Q: The target is the hydrogenase maturation factor HypA from Pseudomonadota: MHELTIASSLIELASDHASRNGRGRVTGMHVRLGVMCGIARSLYFCFGPATRGTRCEGAKLHIEEVPLTIFCEHCAEARSPLSLSNLRCPDCGRPSRKVLSGREMELTHIELEDEPPQPAAQARQTLQ

The starting minibinder is: NPNRNRREVYATLREIGDRARLIFELYRGDDPEPEKTLIIEVPYDADDPAPVFMELIRVLLAFQ

Modelled complex:
């Protein structure tokens, strides 16, 4: 469901876009993923195979992992827990449910390269 | 000029309550100003960001 579903959705979107309205090739994709999402390594592994035969084939996937921070209400401070599985303040040991970072799932930008026009193809495709 | 064949589409997400404002800007080559801009708002749940992440990707790919 997780990383494979996301990779499959990327392929579907790229294939639909390329077949209907897309121009040029996607050469890079930049994402920010919080460490609590747990999908960064799997997405990186699946991206190449998932993009074969699409406008994204050969594109580089750039993942920025965002570290986990919580707000400790007892200490009134932002803290970096020692474990992703135990959201406790490392100083006072109290649990916190206020996650300040580490759950991000964002796509920041893509890089594209236009294909050069072909004289014969351009003449056939030009309307007006 | 081969540099003019290169484009970038940037996506910015700004959380506004239970909604996200998605701002897309298309740049060509080294132009300092965007060639196109699109702003949309969608429902957003910071505890379940995957739907908006997929929407970001969908719009980015279609915006070109």
């Amino acid at each position: 469901m997780h990383e494979l579903t996301i990779a499959s959705s990327l392929i579907e979107l790229a294939s639909d876009h390329a077949s209907r309205n897309g121009r040029g090739r996607v050469t890079g994709m930049h994402v920010r993923l919080g460490v609590m999402c747990g999908i960064a390594r799997s997405l990186y592994f699946c991206f190449g195979p998932a993009t074969r035969g699409t406008r994204c084939e050969g594109a580089k996937l750039h993942i920025e992992e965002v570290p986990l921070t919580i707000f400790c209400e007892h200490c009134a401070e932002a803290r970096s827990p020692l474990s992703l599985s135990n959201l406790r303040c490392p100083d006072c040991g109290r649990p916190s449910r206020k996650v300040l970072s580490g759950r991000e799932m964002e796509l920041t930008h893509i890089e594209l390269e236009d294909e050069p026009p072909q004289p014969a193809a351009q003449a056939r495709q030009t309307l007006q | 000029n081969p540099n003019r064949n290169r484009r970038e589409v940037y996506a910015t997400l700004r959380e506004i309550g239970d909604r996200a404002r998605l701002i897309f800007e298309l740049y060509r080559g080294d132009d300092p100003e965007p060639e196109k801009t699109l702003i949309i708002e969608v429902p957003y749940d910071a505890d379940d960001p995957a739907p908006v992440f997929m929407e970001l990707i969908r719009v980015l790919l279609a915006f070109q």

A: Every structure and outcome here is a prediction, and none comes from measurement.

Q: Binder E8, on the first strand, lies against target E111, a like charge. What does E8→T do?

A: The candidate ranks worse than the start, which remains the template. It cannot be placed reliably on the target, so no contacts explain why removing an apparent repulsion hurts.

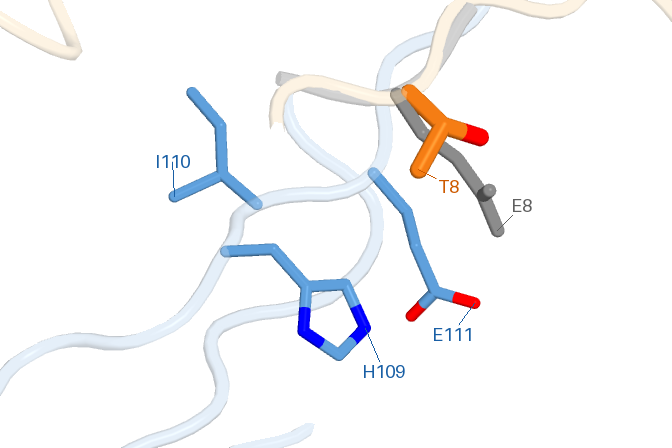
E8→T is overlaid on the earlier pose near target H109, I110 and E111, with the old side chain gray, the new one orange and target residues blue. Here and below, any dashes link polar atoms that lie close in one sampled model; the text follows the consensus of the predictions, so the two can differ.

Q: Binder R7 forms a salt bridge with target D114, hydrogen bonds to the backbone of R23 and pairs its own backbone with L112. How does R7→H fare?

A: It ranks worse and is dropped. Its binding mode is uncertain, probably because histidine, shorter and mostly neutral, lacks the reach and charge that suit target D114.

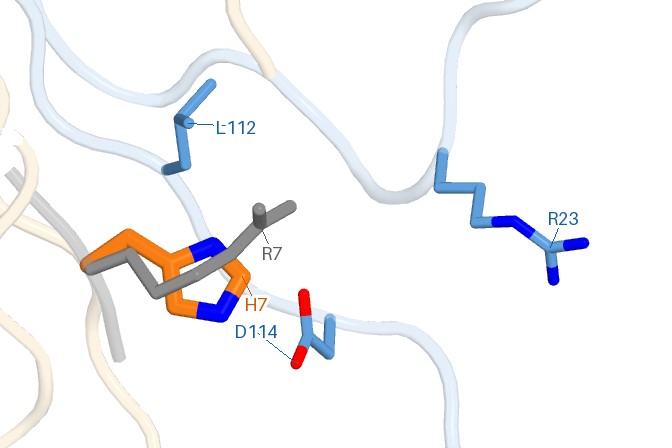
R7→H is overlaid on the earlier pose beside target R23, L112 and D114.

Q: Binder L13, further along that strand, has no consistent contact with the target. What about L13→Q?

A: This candidate ranks far better and becomes the template. The glutamine finds no steady partner either, so contacts do not explain the gain. A polar side chain may favor the intended arrangement of this strand.

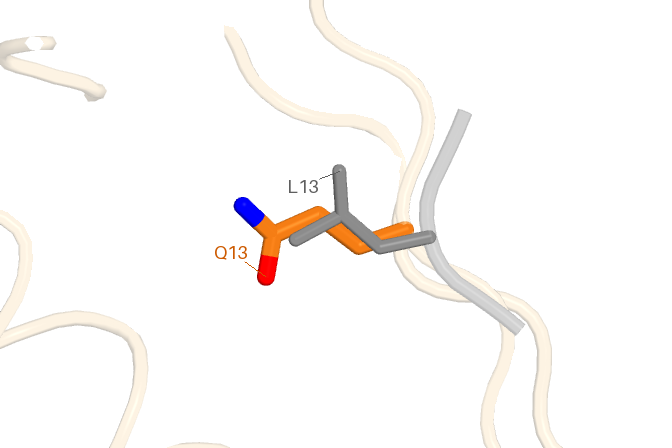
L13→Q is shown with no target residue close enough to draw.

Q: Binder A11 makes a backbone hydrogen bond with target T108. What happens with A11→V?

A: It ranks worse than the new template, so alanine stays. Valine keeps the bond and adds packing against target T108, which leaves the decline unexplained.

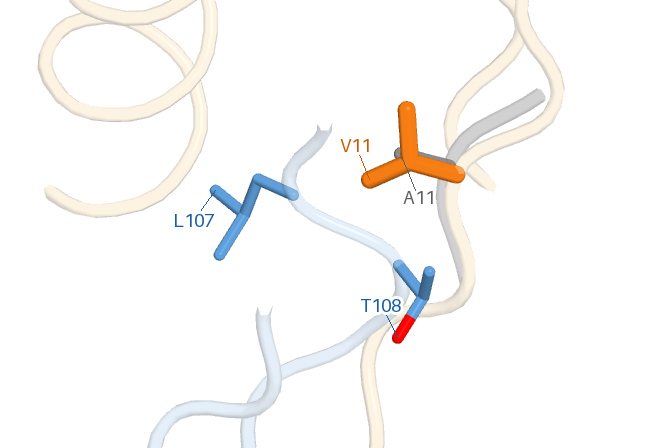
A11→V is shown beside target L107 and T108.

Q: Binder E8 still sits against target E111. How does E8→T do with Q13 in the binder?

A: The ranking is about the same, and the template stands. Threonine trades the like-charge pairing for contact with target H109, while binder Q64 loses touch with target R23. These changes may offset each other.

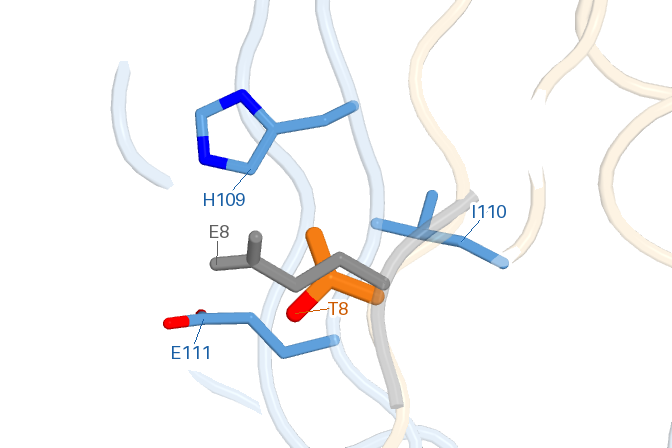
E8→T is shown with target H109, I110 and E111.

Q: Binder Y10 rests against target H109. What if Y10→F removes its hydroxyl?

A: That ranks worse, and tyrosine is kept. The ring still meets target H109, though binder Q64 loses its contact with target R23. The hydroxyl may suit these polar surroundings, but no specific bond accounts for it.

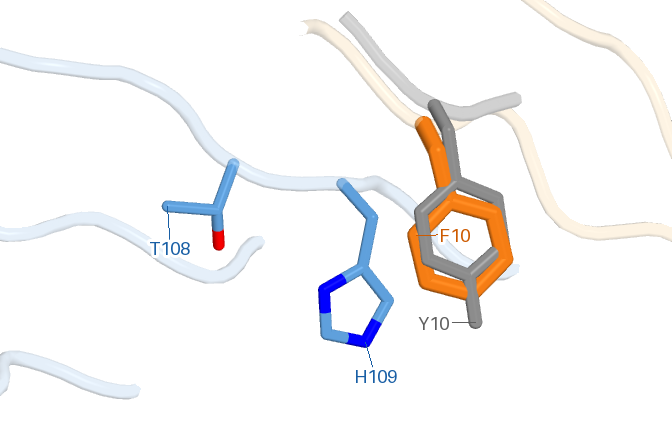
Y10→F is shown next to target T108 and H109.

Q: Binder R28, on the second strand, forms a salt bridge with target D114. What does R28→E do?

A: The candidate ranks far worse and is set aside. No dependable placement emerges. The likely cause is that an attraction to target D114 becomes a repulsion, just where binder R7 also attaches.

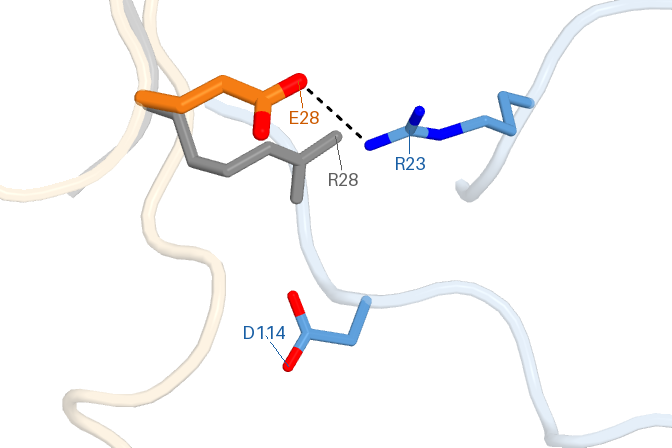
R28→E is shown with target R23 and D114.

Q: Binder Q64, at the chain's end, touches target R23. And Q64→Y?

A: It ranks far worse, so glutamine remains. The tyrosine makes a backbone hydrogen bond to target R23 and lies against V26 and L112. Those contacts look useful and do not explain the drop, although a flexible polar residue may fit this target loop more easily.

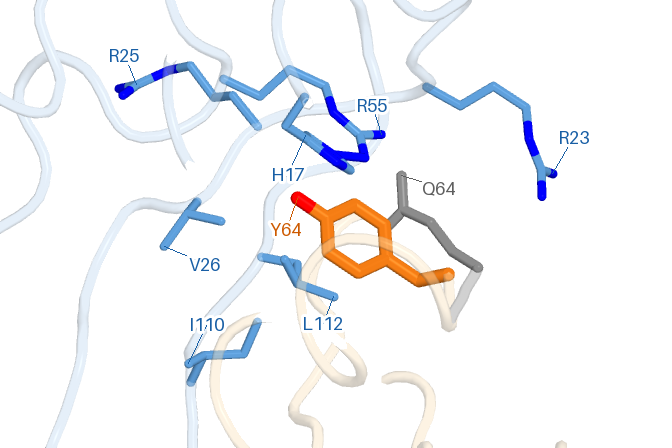
Q64→Y is shown among target residues including R23, V26 and L112.

Q: Binder D48, in the loop before the helix, only grazes target H2. What comes of D48→V?

A: This one ranks far worse and is discarded. The complex is no longer predicted with confidence. Aspartate often caps the start of a helix and valine cannot, so the cost may lie in the binder's own structure.

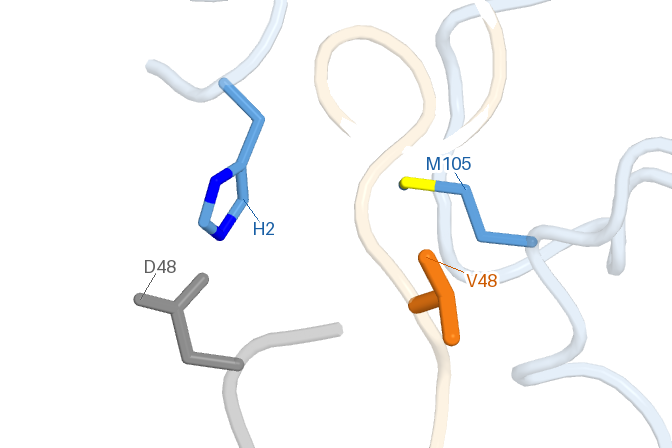
D48→V is overlaid on the earlier pose near target H2 and M105.

Q: Binder L56, in the helix, leans on target L107. How does L56→S compare?

A: It ranks better, and the template now carries S56 with Q13. Serine hardly reaches target L107, but binder L61 gains contact with target A18 and M29, while binder E15 comes near the like charge of target E106. Less bulk may let the helix settle differently.

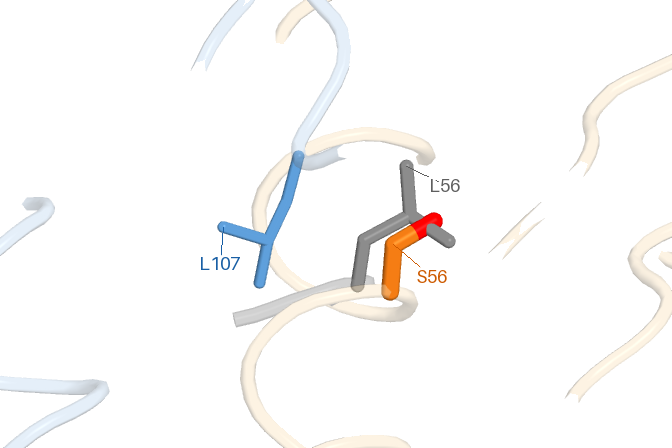
L56→S is shown beside target L107.

Q: On this template, binder A11 keeps its backbone bond to target T108. What does A11→V give here?

A: The ranking barely moves, and the substitution is not kept. Valine holds the bond and touches target L107 and T108. Binder A50 gains target M105, but binder L61 loses target A18, M29 and I110, so packing seems merely redistributed.

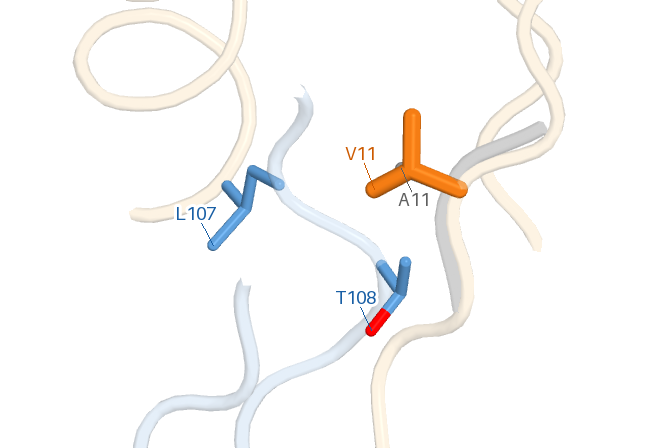
A11→V is shown against target L107 and T108.

Q: And E8→T on this template, where binder E8 again faces target E111?

A: It comes out about level, so glutamate stays. Threonine meets target H109, binder R7 approaches the like charge of target R55, and binder L61 loses target A18 and I110. Any relief from repulsion may be spent elsewhere.

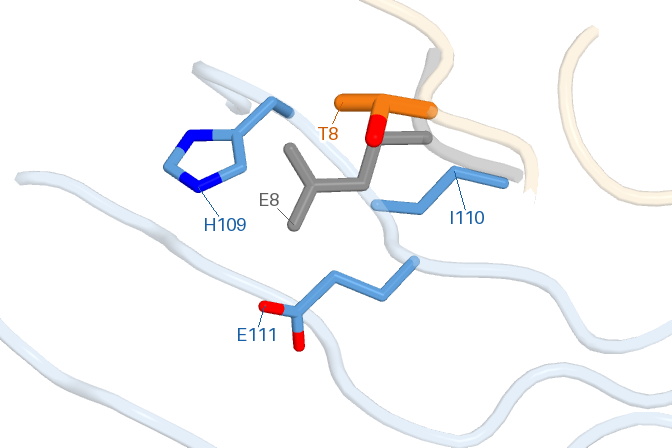
E8→T is shown across from target H109, I110 and E111.

Q: Binder L61 contacts target A14, A18, M29 and I110, with a backbone hydrogen bond to target R55. What happens with L61→G?

A: The candidate ranks about the same, and the template is unchanged. Glycine only brushes target L13, D16, H17 and R20, and binder R7 loses its bond to target R23. However, binder N5, I57 and Q64 gain contact with target D114, S9 and R20, respectively, which may compensate.

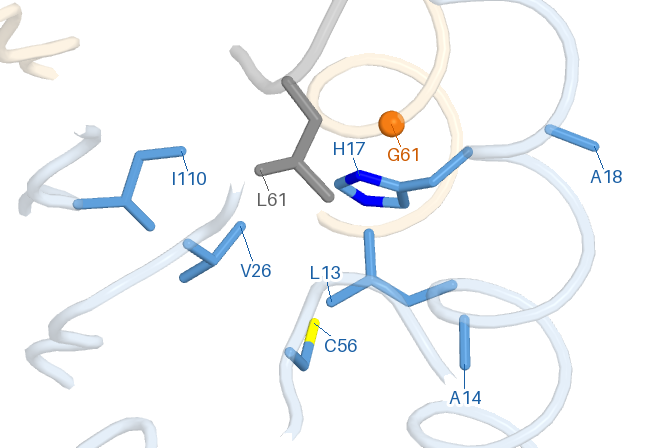
L61→G is shown among target residues including A14, H17, A18 and I110.

Q: Binder F53, in the helix, nestles among target L10, V31, M105, E106 and L107. What about F53→W?

A: It ranks far worse, and phenylalanine stays. Tryptophan keeps most of those neighbors, leaves target L10 and reaches I39 and L43, while binder L61 loses target M29. The larger ring probably fits only by shifting the helix.

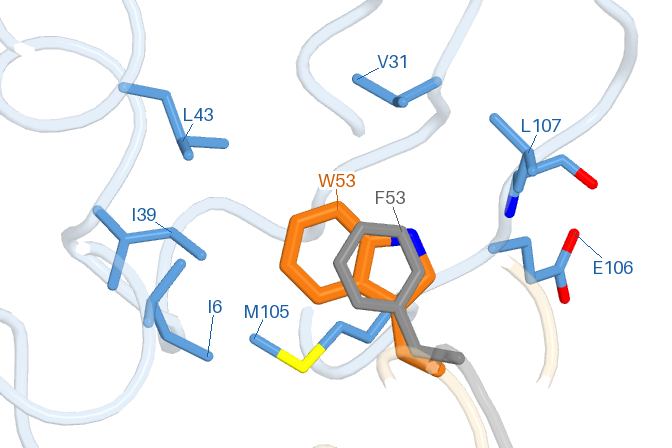
F53→W is shown among target residues including V31, I39, L43, M105 and L107.

Q: Binder E15, on the first strand, sits near the like charge of target E106. What does E15→N change?

A: Little in the ranking, so it is not carried forward. Asparagine has no lasting target contact, and binder N5 gains packing against target D114. The repulsion apparently costs little.

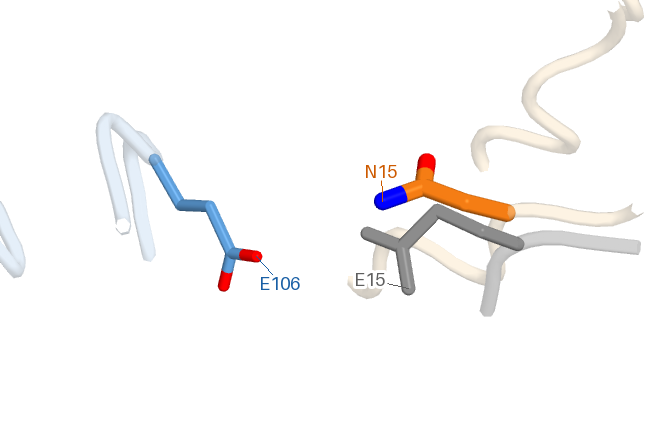
E15→N is shown near target E106.

Q: Binder L60, in the helix, presses against target L107 and I110. How does L60→A fare?

A: This candidate ranks better and becomes the template. Alanine makes only glancing contact with those residues. Binder A11 now reaches target L107, while binder F53 loses it. As at binder position 56, trimming a leucine may ease crowding around target L107.

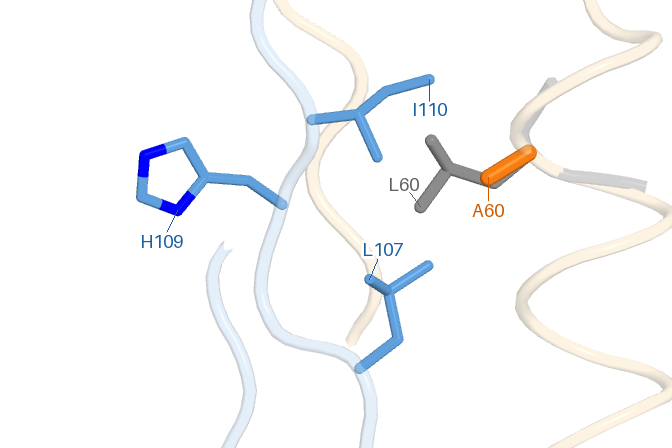
L60→A is shown with target L107, H109 and I110.

Q: Binder A11 now touches target L107 as well as bonding to T108. What does A11→V do in this setting?

A: It roughly ties with the template, which is retained. Valine makes the same contacts as alanine, so its extra bulk seems to add nothing.

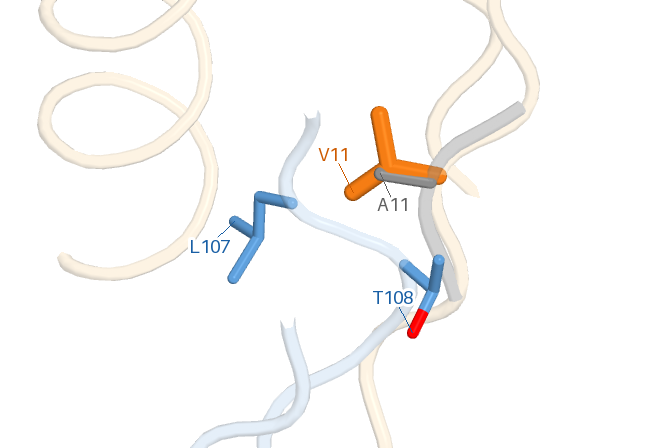
A11→V is shown alongside target L107 and T108.

Q: What about A11→I, starting from those same contacts?

A: Again the ranking is about the same, and alanine stays. Isoleucine keeps the backbone bond and touches target L107, T108 and H109, and binder F53 regains target L107. This position probably contributes mainly through its backbone.

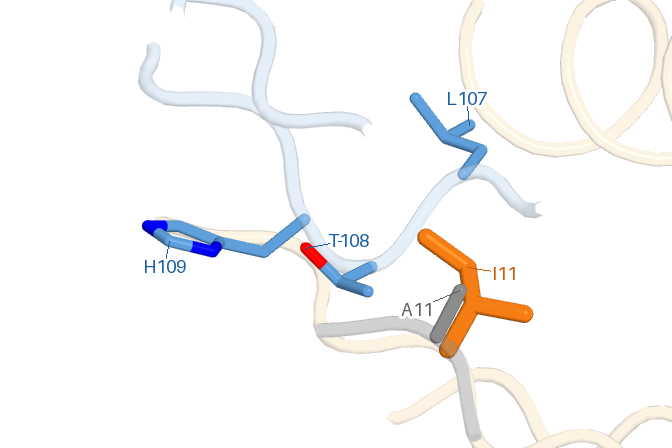
A11→I is shown with target L107, T108 and H109.

Q: Binder M54 lies against L10 and L13 of the target's helix. How does M54→I compare?

A: There is no real difference in rank, and methionine is kept. Isoleucine touches target S9 and L13, and binder A50 gains target I6. Either hydrophobic side chain seems able to cover this patch.

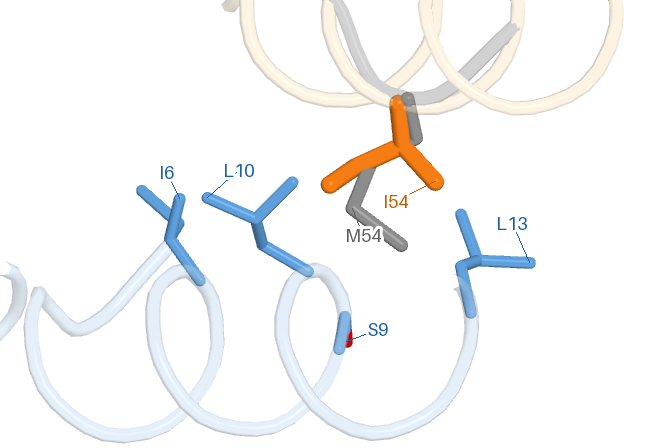
M54→I is shown beside target I6, S9, L10 and L13.

Q: Which design ranks best overall?

A: The one carrying L13→Q, L56→S and L60→A, which ranks far better than the start and has a confidently predicted interface: NPNRNRREVYATQREIGDRARLIFELYRGDDPEPEKTLIIEVPYDADDPAPVFMESIRVALAFQ

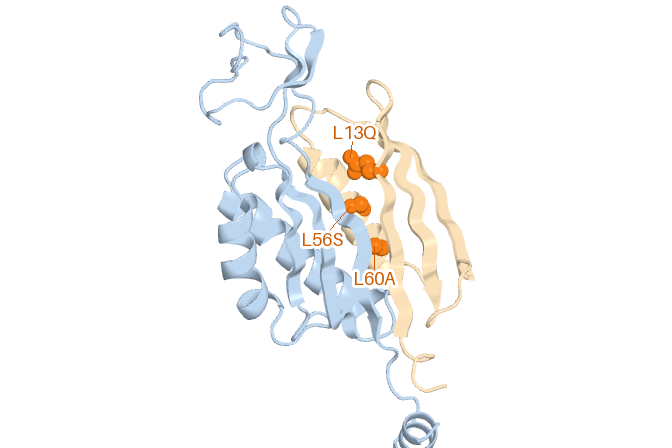
The whole final complex is shown with the target pale blue, the binder pale orange and the side chains that differ from the start as orange spheres.

Q: What does this target want from a binder?

A: The predictions favor a strand that pairs with the target's own, joining the backbones of binder R7, V9 and A11 to target L112, I110 and T108, with binder N5 bonding to target D114. That aspartate favors arginine at binder positions 7 and 28. Along the binder strand, tyrosine is preferred to phenylalanine at 10, alanine suffices at 11, and glutamine is strongly preferred to leucine at 13, where it touches target E106 in the final model.

The binder helix supplies hydrophobic packing: P49 meets target M105, F53 sits among target L10, V31 and M105, M54 covers target L10 and L13, and I57 meets target L107. Small residues are favored at binder positions 56 and 60, while 61 tolerates glycine.

The predictions argue against a negative charge at binder position 28, tryptophan at 53, tyrosine at 64 and valine in place of D48. Removing the like charges at binder E8 or E15 brings no gain, and added contact alone does not promise stronger predicted binding.